A nanobody against an Algoriphagus receiver domain

The nanobody covered a largely helical surface, where exposed hydrophobic side chains lay among charged ones, on a response regulator receiver domain-containing protein from Algoriphagus. All structures, gains and losses described here were computed, not measured.

Target sequence: MKIKLLIIDDDKVSLLIAEKFLIVSGIKKIVQEILIFNKPIDALKLLFAAEDNDEMCQLWILLDINMPKISGWDFLNRVESVDLKKDVKVIMLTSSISEEDKNRAASYNSVYGYISKPLDMDKCNEIKQIILNSENGI

Starting nanobody: QVQLVESGGGLVQAGGSLRLSCAASGSVTGILLMGWYRQAPGKQRDFLAVIDDDGDPLYADSVKGRFTISRDNAKNTAYLQMNSLKVEDTAVYYCAASLLDDPNAQYWGQGTQVTVSS

Numbering runs sequentially along each chain, not by an antibody scheme. Initially, target F48 lay among binder L33, Y37, F47, V50, A96, S98 and Q106. The acidic CDR2 loop faced target K45 and K69, while CDR3 ran past target R78. Each variant was built on the template, meaning the best design so far.

Binding was modelled for D52Y in CDR2, which hurt it badly. The aspartate had rested against target I41 and K45 and formed a salt bridge with that lysine. With tyrosine, no reliable bound arrangement emerged. A small acid probably suited this spot, despite the like charge of target D42 nearby.

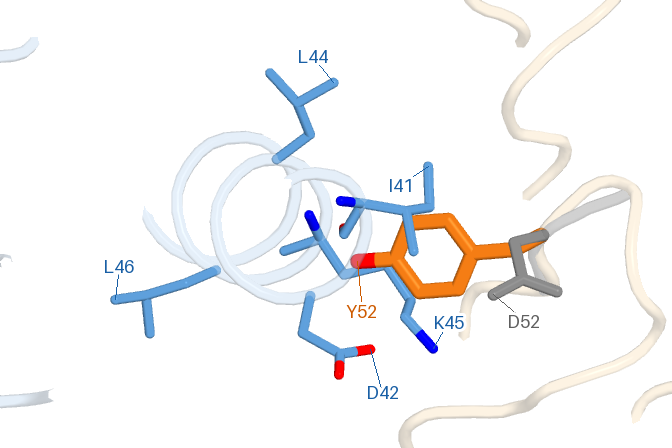
D52Y overlaid on the template's pose near target I41, D42 and K45, with the old side chain gray, the new one orange and target residues blue. In every panel, a dashed line is a polar contact in that particular model; only those that persist from model to model count as bonds in the text.

Predicted affinity after D54E/L99R improved. In CDR2, the longer acid kept the salt bridge to target K69. In CDR3, position 99 gave up its backbone hydrogen bond to target R78 and only grazed it, while binder A105 gained contact with target D83. These contacts did not clearly explain the gain. Both swaps entered the template.

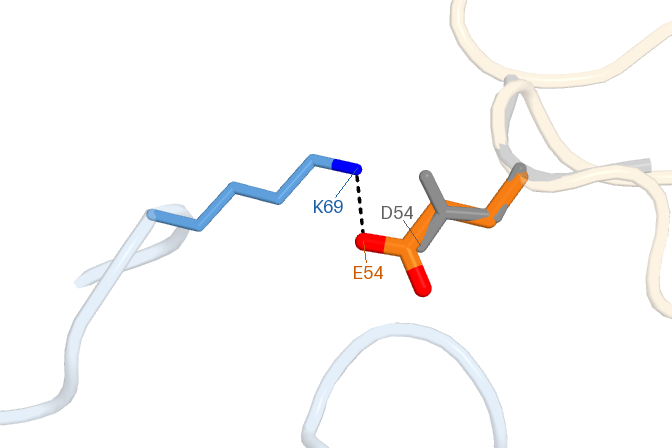
D54E beside target K69.

The takeaway for D52P/D56N in CDR2 was that computed binding deteriorated sharply. The aspartates had paired with target K45 and K39, respectively, and the variant could not be placed with confidence. Lost charge may have mattered, as may proline's restriction of the backbone.

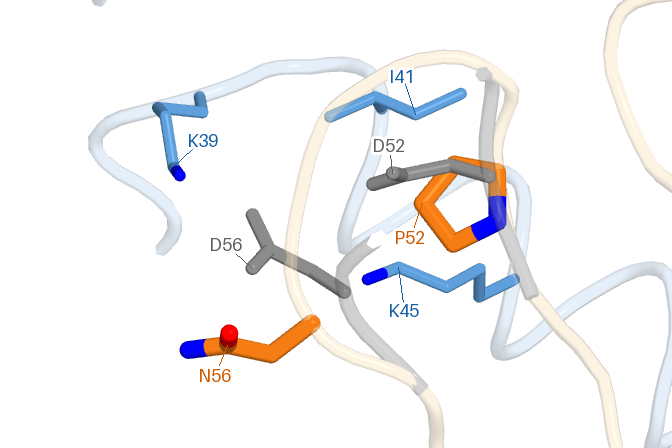
D52P/D56N overlaid on the template's pose near target K39, I41 and K45.

Our model estimated that L33Y/A105I greatly diminished binding. L33 in CDR1 had nestled among target I41, L44, K45 and F48, while A105 in CDR3 had touched target D83 and hydrogen-bonded through the backbone to target R78. Either larger side chain might have crowded the interface, but there was no dependable structure to check.

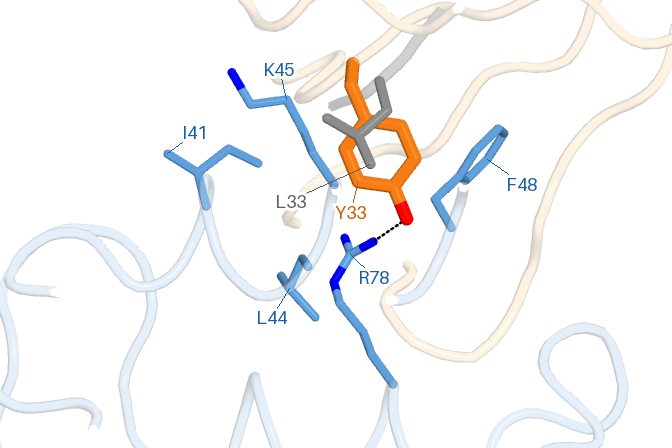
L33Y among target I41, L44, K45 and F48.

With L32D/S98R, the binder's predicted hold became looser. In CDR1, position 32 traded contact with target I70 for a salt bridge to target R78. In CDR3, the new arginine paired with target D83 but put positive charge beside target R78, formerly the serine's hydrogen-bond partner. Binder A105 also lost its bond to that residue. The new salt bridges apparently did not repay these costs.

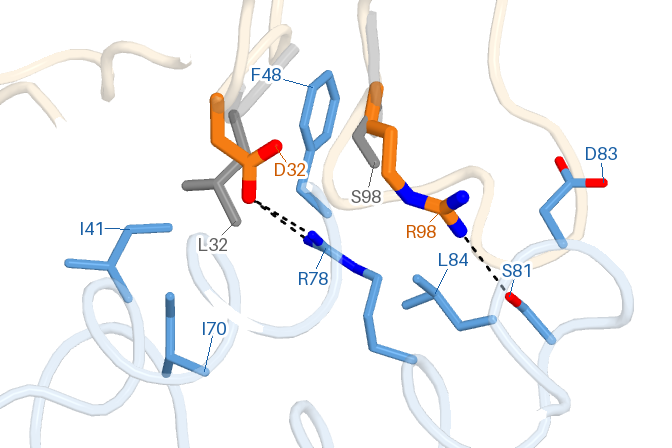
L32D/S98R with target I41, F48, I70, R78 and D83.

I judged A96M/N104Y, both in CDR3, a heavy loser for predicted binding. A96 had sat against target F48, and N104 had made a backbone hydrogen bond to target R78. No convincing complex was obtained. Added bulk was a plausible cause, though neither swap was tested alone.

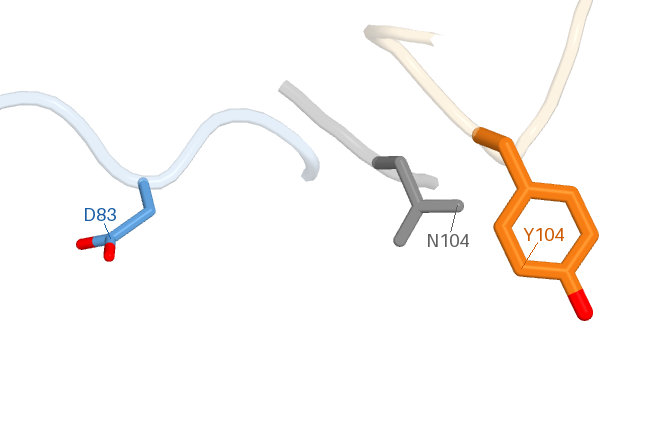
N104Y near target D83.

Binding was computed for M34W/L100K, which hurt it severely. M34 in CDR1 had only brushed target F48, whereas L100 in CDR3 had lain against target I70 and D74. The variant's placement was uncertain. Tryptophan may have strained the nanobody's core, or lysine may have replaced leucine's packing poorly.

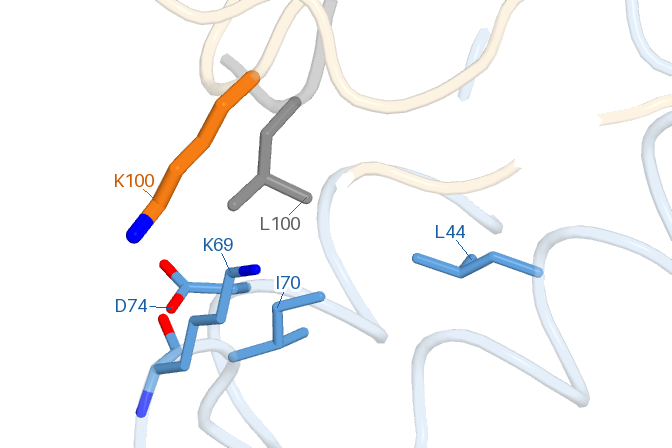
L100K overlaid on the template's pose near target K69, I70 and D74.

Expected affinity after G30K/S98Q was reduced. Position 30 in CDR1 made no lasting target contact before or after. Glutamine at 98 preserved serine's contact with target F48 and hydrogen bond to target R78, and also leaned on that arginine. The contacts left the loss unexplained.

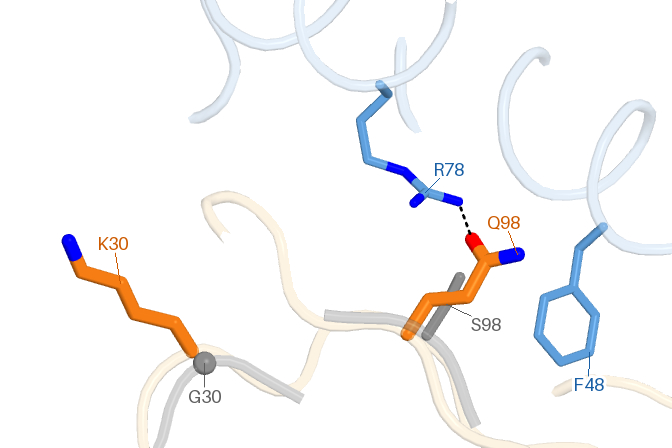
G30K/S98Q with target F48 and R78.

For E54I/L100F, the takeaway was that modelled binding deteriorated. Isoleucine could not maintain the CDR2 salt bridge to target K69, and phenylalanine lost leucine's fit against target I70, only skimming target K69 and D74. Other contacts shifted too: binder D56 switched its salt bridge from target K39 to K45, and binder Q106 replaced A105 in bonding to target R78. Either swap could have been responsible.

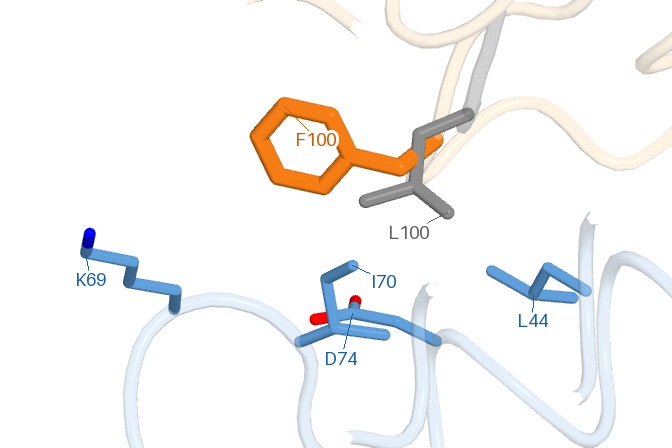
L100F near target L44, K69, I70 and D74.

By our model's estimate, V50F in CDR2 diminished binding drastically. Valine had fitted against target K45 and F48, and with phenylalanine no trustworthy pose was found. This lone swap suggested that the space was too tight for an aromatic ring, however hydrophobic.

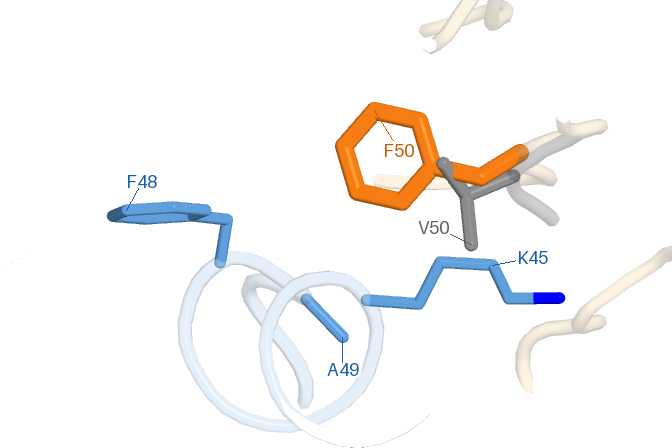
V50F beside target K45, F48 and A49.

The swap S98E in CDR3 made the predicted hold tighter. Glutamate stayed against target F48 and turned serine's hydrogen bond with target R78 into a salt bridge. Nearby, binder A105 settled against that arginine, and binder Q106 left target F48 for a backbone hydrogen bond to target D83. Complementary charge was the likely benefit, consistent with the poorer variants carrying arginine or glutamine here, although each had a second swap. S98E joined the template.

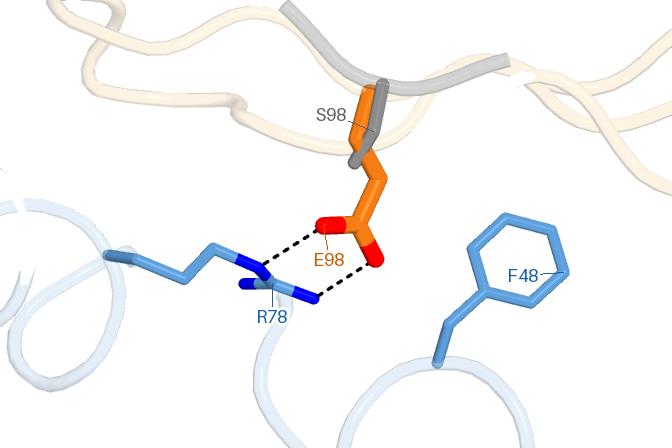
S98E with target F48 and R78.

I rated R99M/Q106E in CDR3 a loser for computed binding. Methionine restored the backbone hydrogen bond from position 99 to target R78, but position 106 lost its bond to target D83 and had no steady partner. The new glutamate may have been repelled by that acidic part of the target.

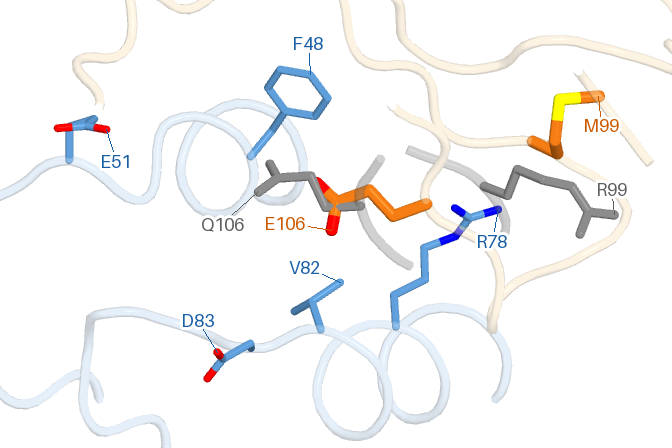
R99M/Q106E with target F48, E51, R78 and D83.

Binding was evaluated for L33M/L100F, which was predicted to hurt it greatly. Methionine in CDR1 reached the same target residues as leucine had, while phenylalanine in CDR3 lost touch with target I70 and D74. That echoed the earlier L100F variant, although a poorer fit at position 33 could not be excluded.

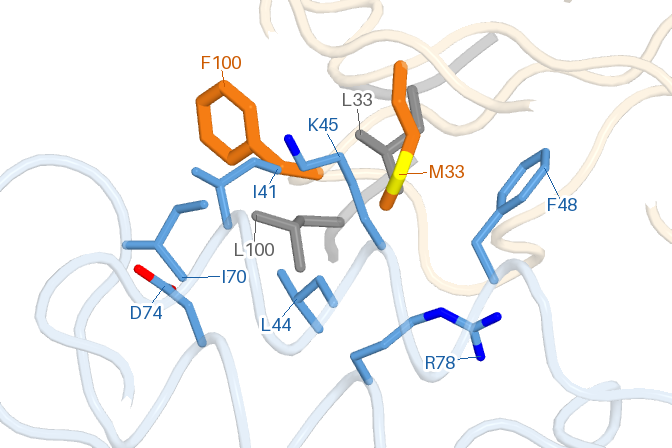
L33M/L100F with target I41, L44, K45, F48, I70 and D74.

Modelled affinity after A105L/Q106Y in CDR3 fell. Leucine lost alanine's contacts with target R78 and D83, and tyrosine exchanged a backbone hydrogen bond to target D83 for packing against target F48. Binder L100 also slipped off target I70, suggesting that the larger residues disturbed the loop beyond their own positions.

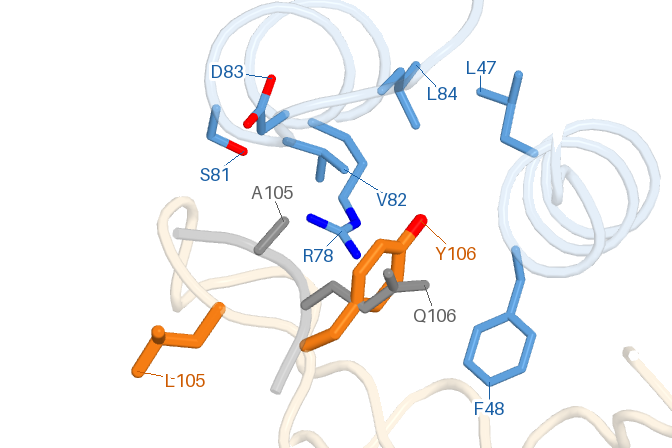
A105L/Q106Y with target F48, R78, S81 and D83.

The takeaway for D101N/A105P in CDR3 was that predicted binding improved. Aspartate 101 had lacked a steady partner, whereas asparagine hydrogen-bonded to target D74 and N77, plausibly because a neutral amide can approach an acid without repulsion. Proline gave up a backbone hydrogen bond to target D83 but lay against target R78, S81 and D83, and may have stiffened the loop. The credit could not be divided, and both swaps entered the template.

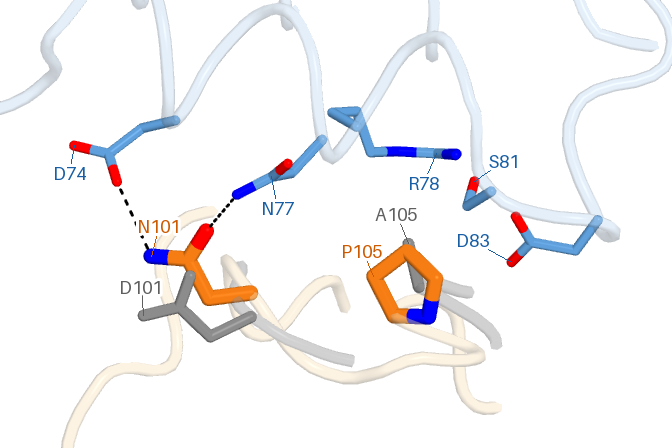
D101N/A105P with target D74, N77, R78, S81 and D83.

Our model estimated that L100V in CDR3 diminished binding. Leucine's contacts with target I70 and D74 disappeared, probably because valine was too short to reach. Since the larger phenylalanine had also lost this packing, shape seemed to matter as well as hydrophobicity.

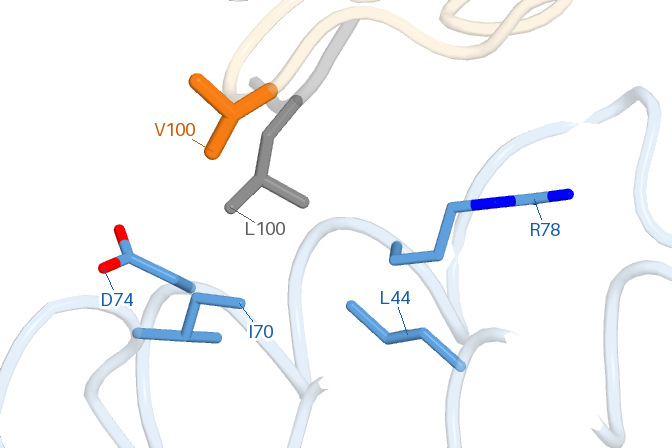
L100V near target L44, I70, D74 and R78.

With V50S/D56E in CDR2, the expected hold became far looser. Serine still touched target F48 but lost valine's packing against target K45. Glutamate kept the backbone hydrogen bond to that lysine yet lost the salt bridge to target K39. Either loss may have contributed, and conserving a charge had not conserved its pairing.

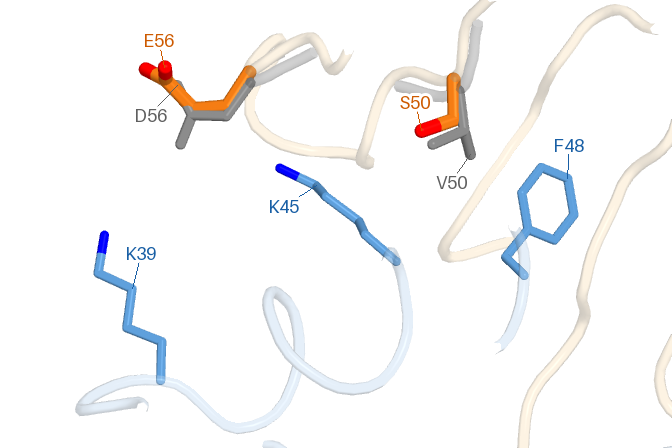
V50S/D56E with target K39, K45 and F48.

The best design overall carried D54E/S98E/L99R/D101N/A105P. It was predicted to bind far better than the starting nanobody, and its interface was modelled with confidence.

Final nanobody: QVQLVESGGGLVQAGGSLRLSCAASGSVTGILLMGWYRQAPGKQRDFLAVIDDEGDPLYADSVKGRFTISRDNAKNTAYLQMNSLKVEDTAVYYCAAERLNDPNPQYWGQGTQVTVSS

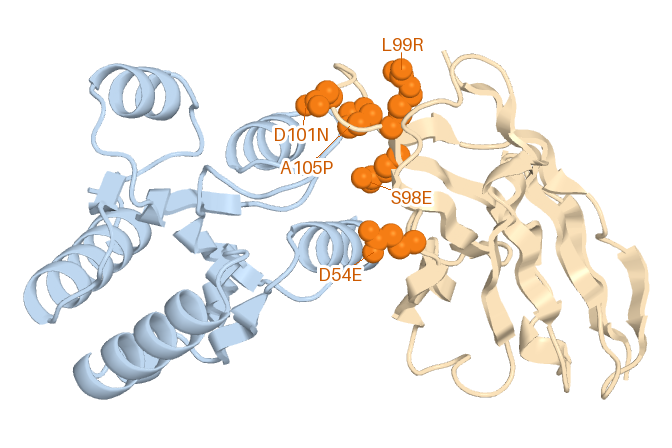
The whole final complex, with the target pale blue, the binder pale orange and side chains that differ from the start as orange spheres.

Taken together, the predictions favored a close-fitting hydrophobic center. Binder L33, V50 and A96, with framework Y37 and F47, surrounded target F48, while binder L32 and L100 covered target I70. Single swaps supported valine at 50 and leucine at 100 most directly.

Around that center, they favored acids facing the target's basic residues: binder D52 at target K45, binder D53 and E54 at target K69, binder D56 at target K39, and binder E98 at target R78. Along CDR3, they favored the combination of a neutral amide at 101, facing target D74 and N77, and proline at 105, against target R78, S81 and D83.

The predictions argued against aromatic rings at binder positions 50 and 52 and against shortening L100. With less certainty, because the swaps came in pairs, they also disfavored removing the CDR2 acids, placing positive charge beside target R78, and putting bulky side chains at binder positions 33, 96, 100 or 105.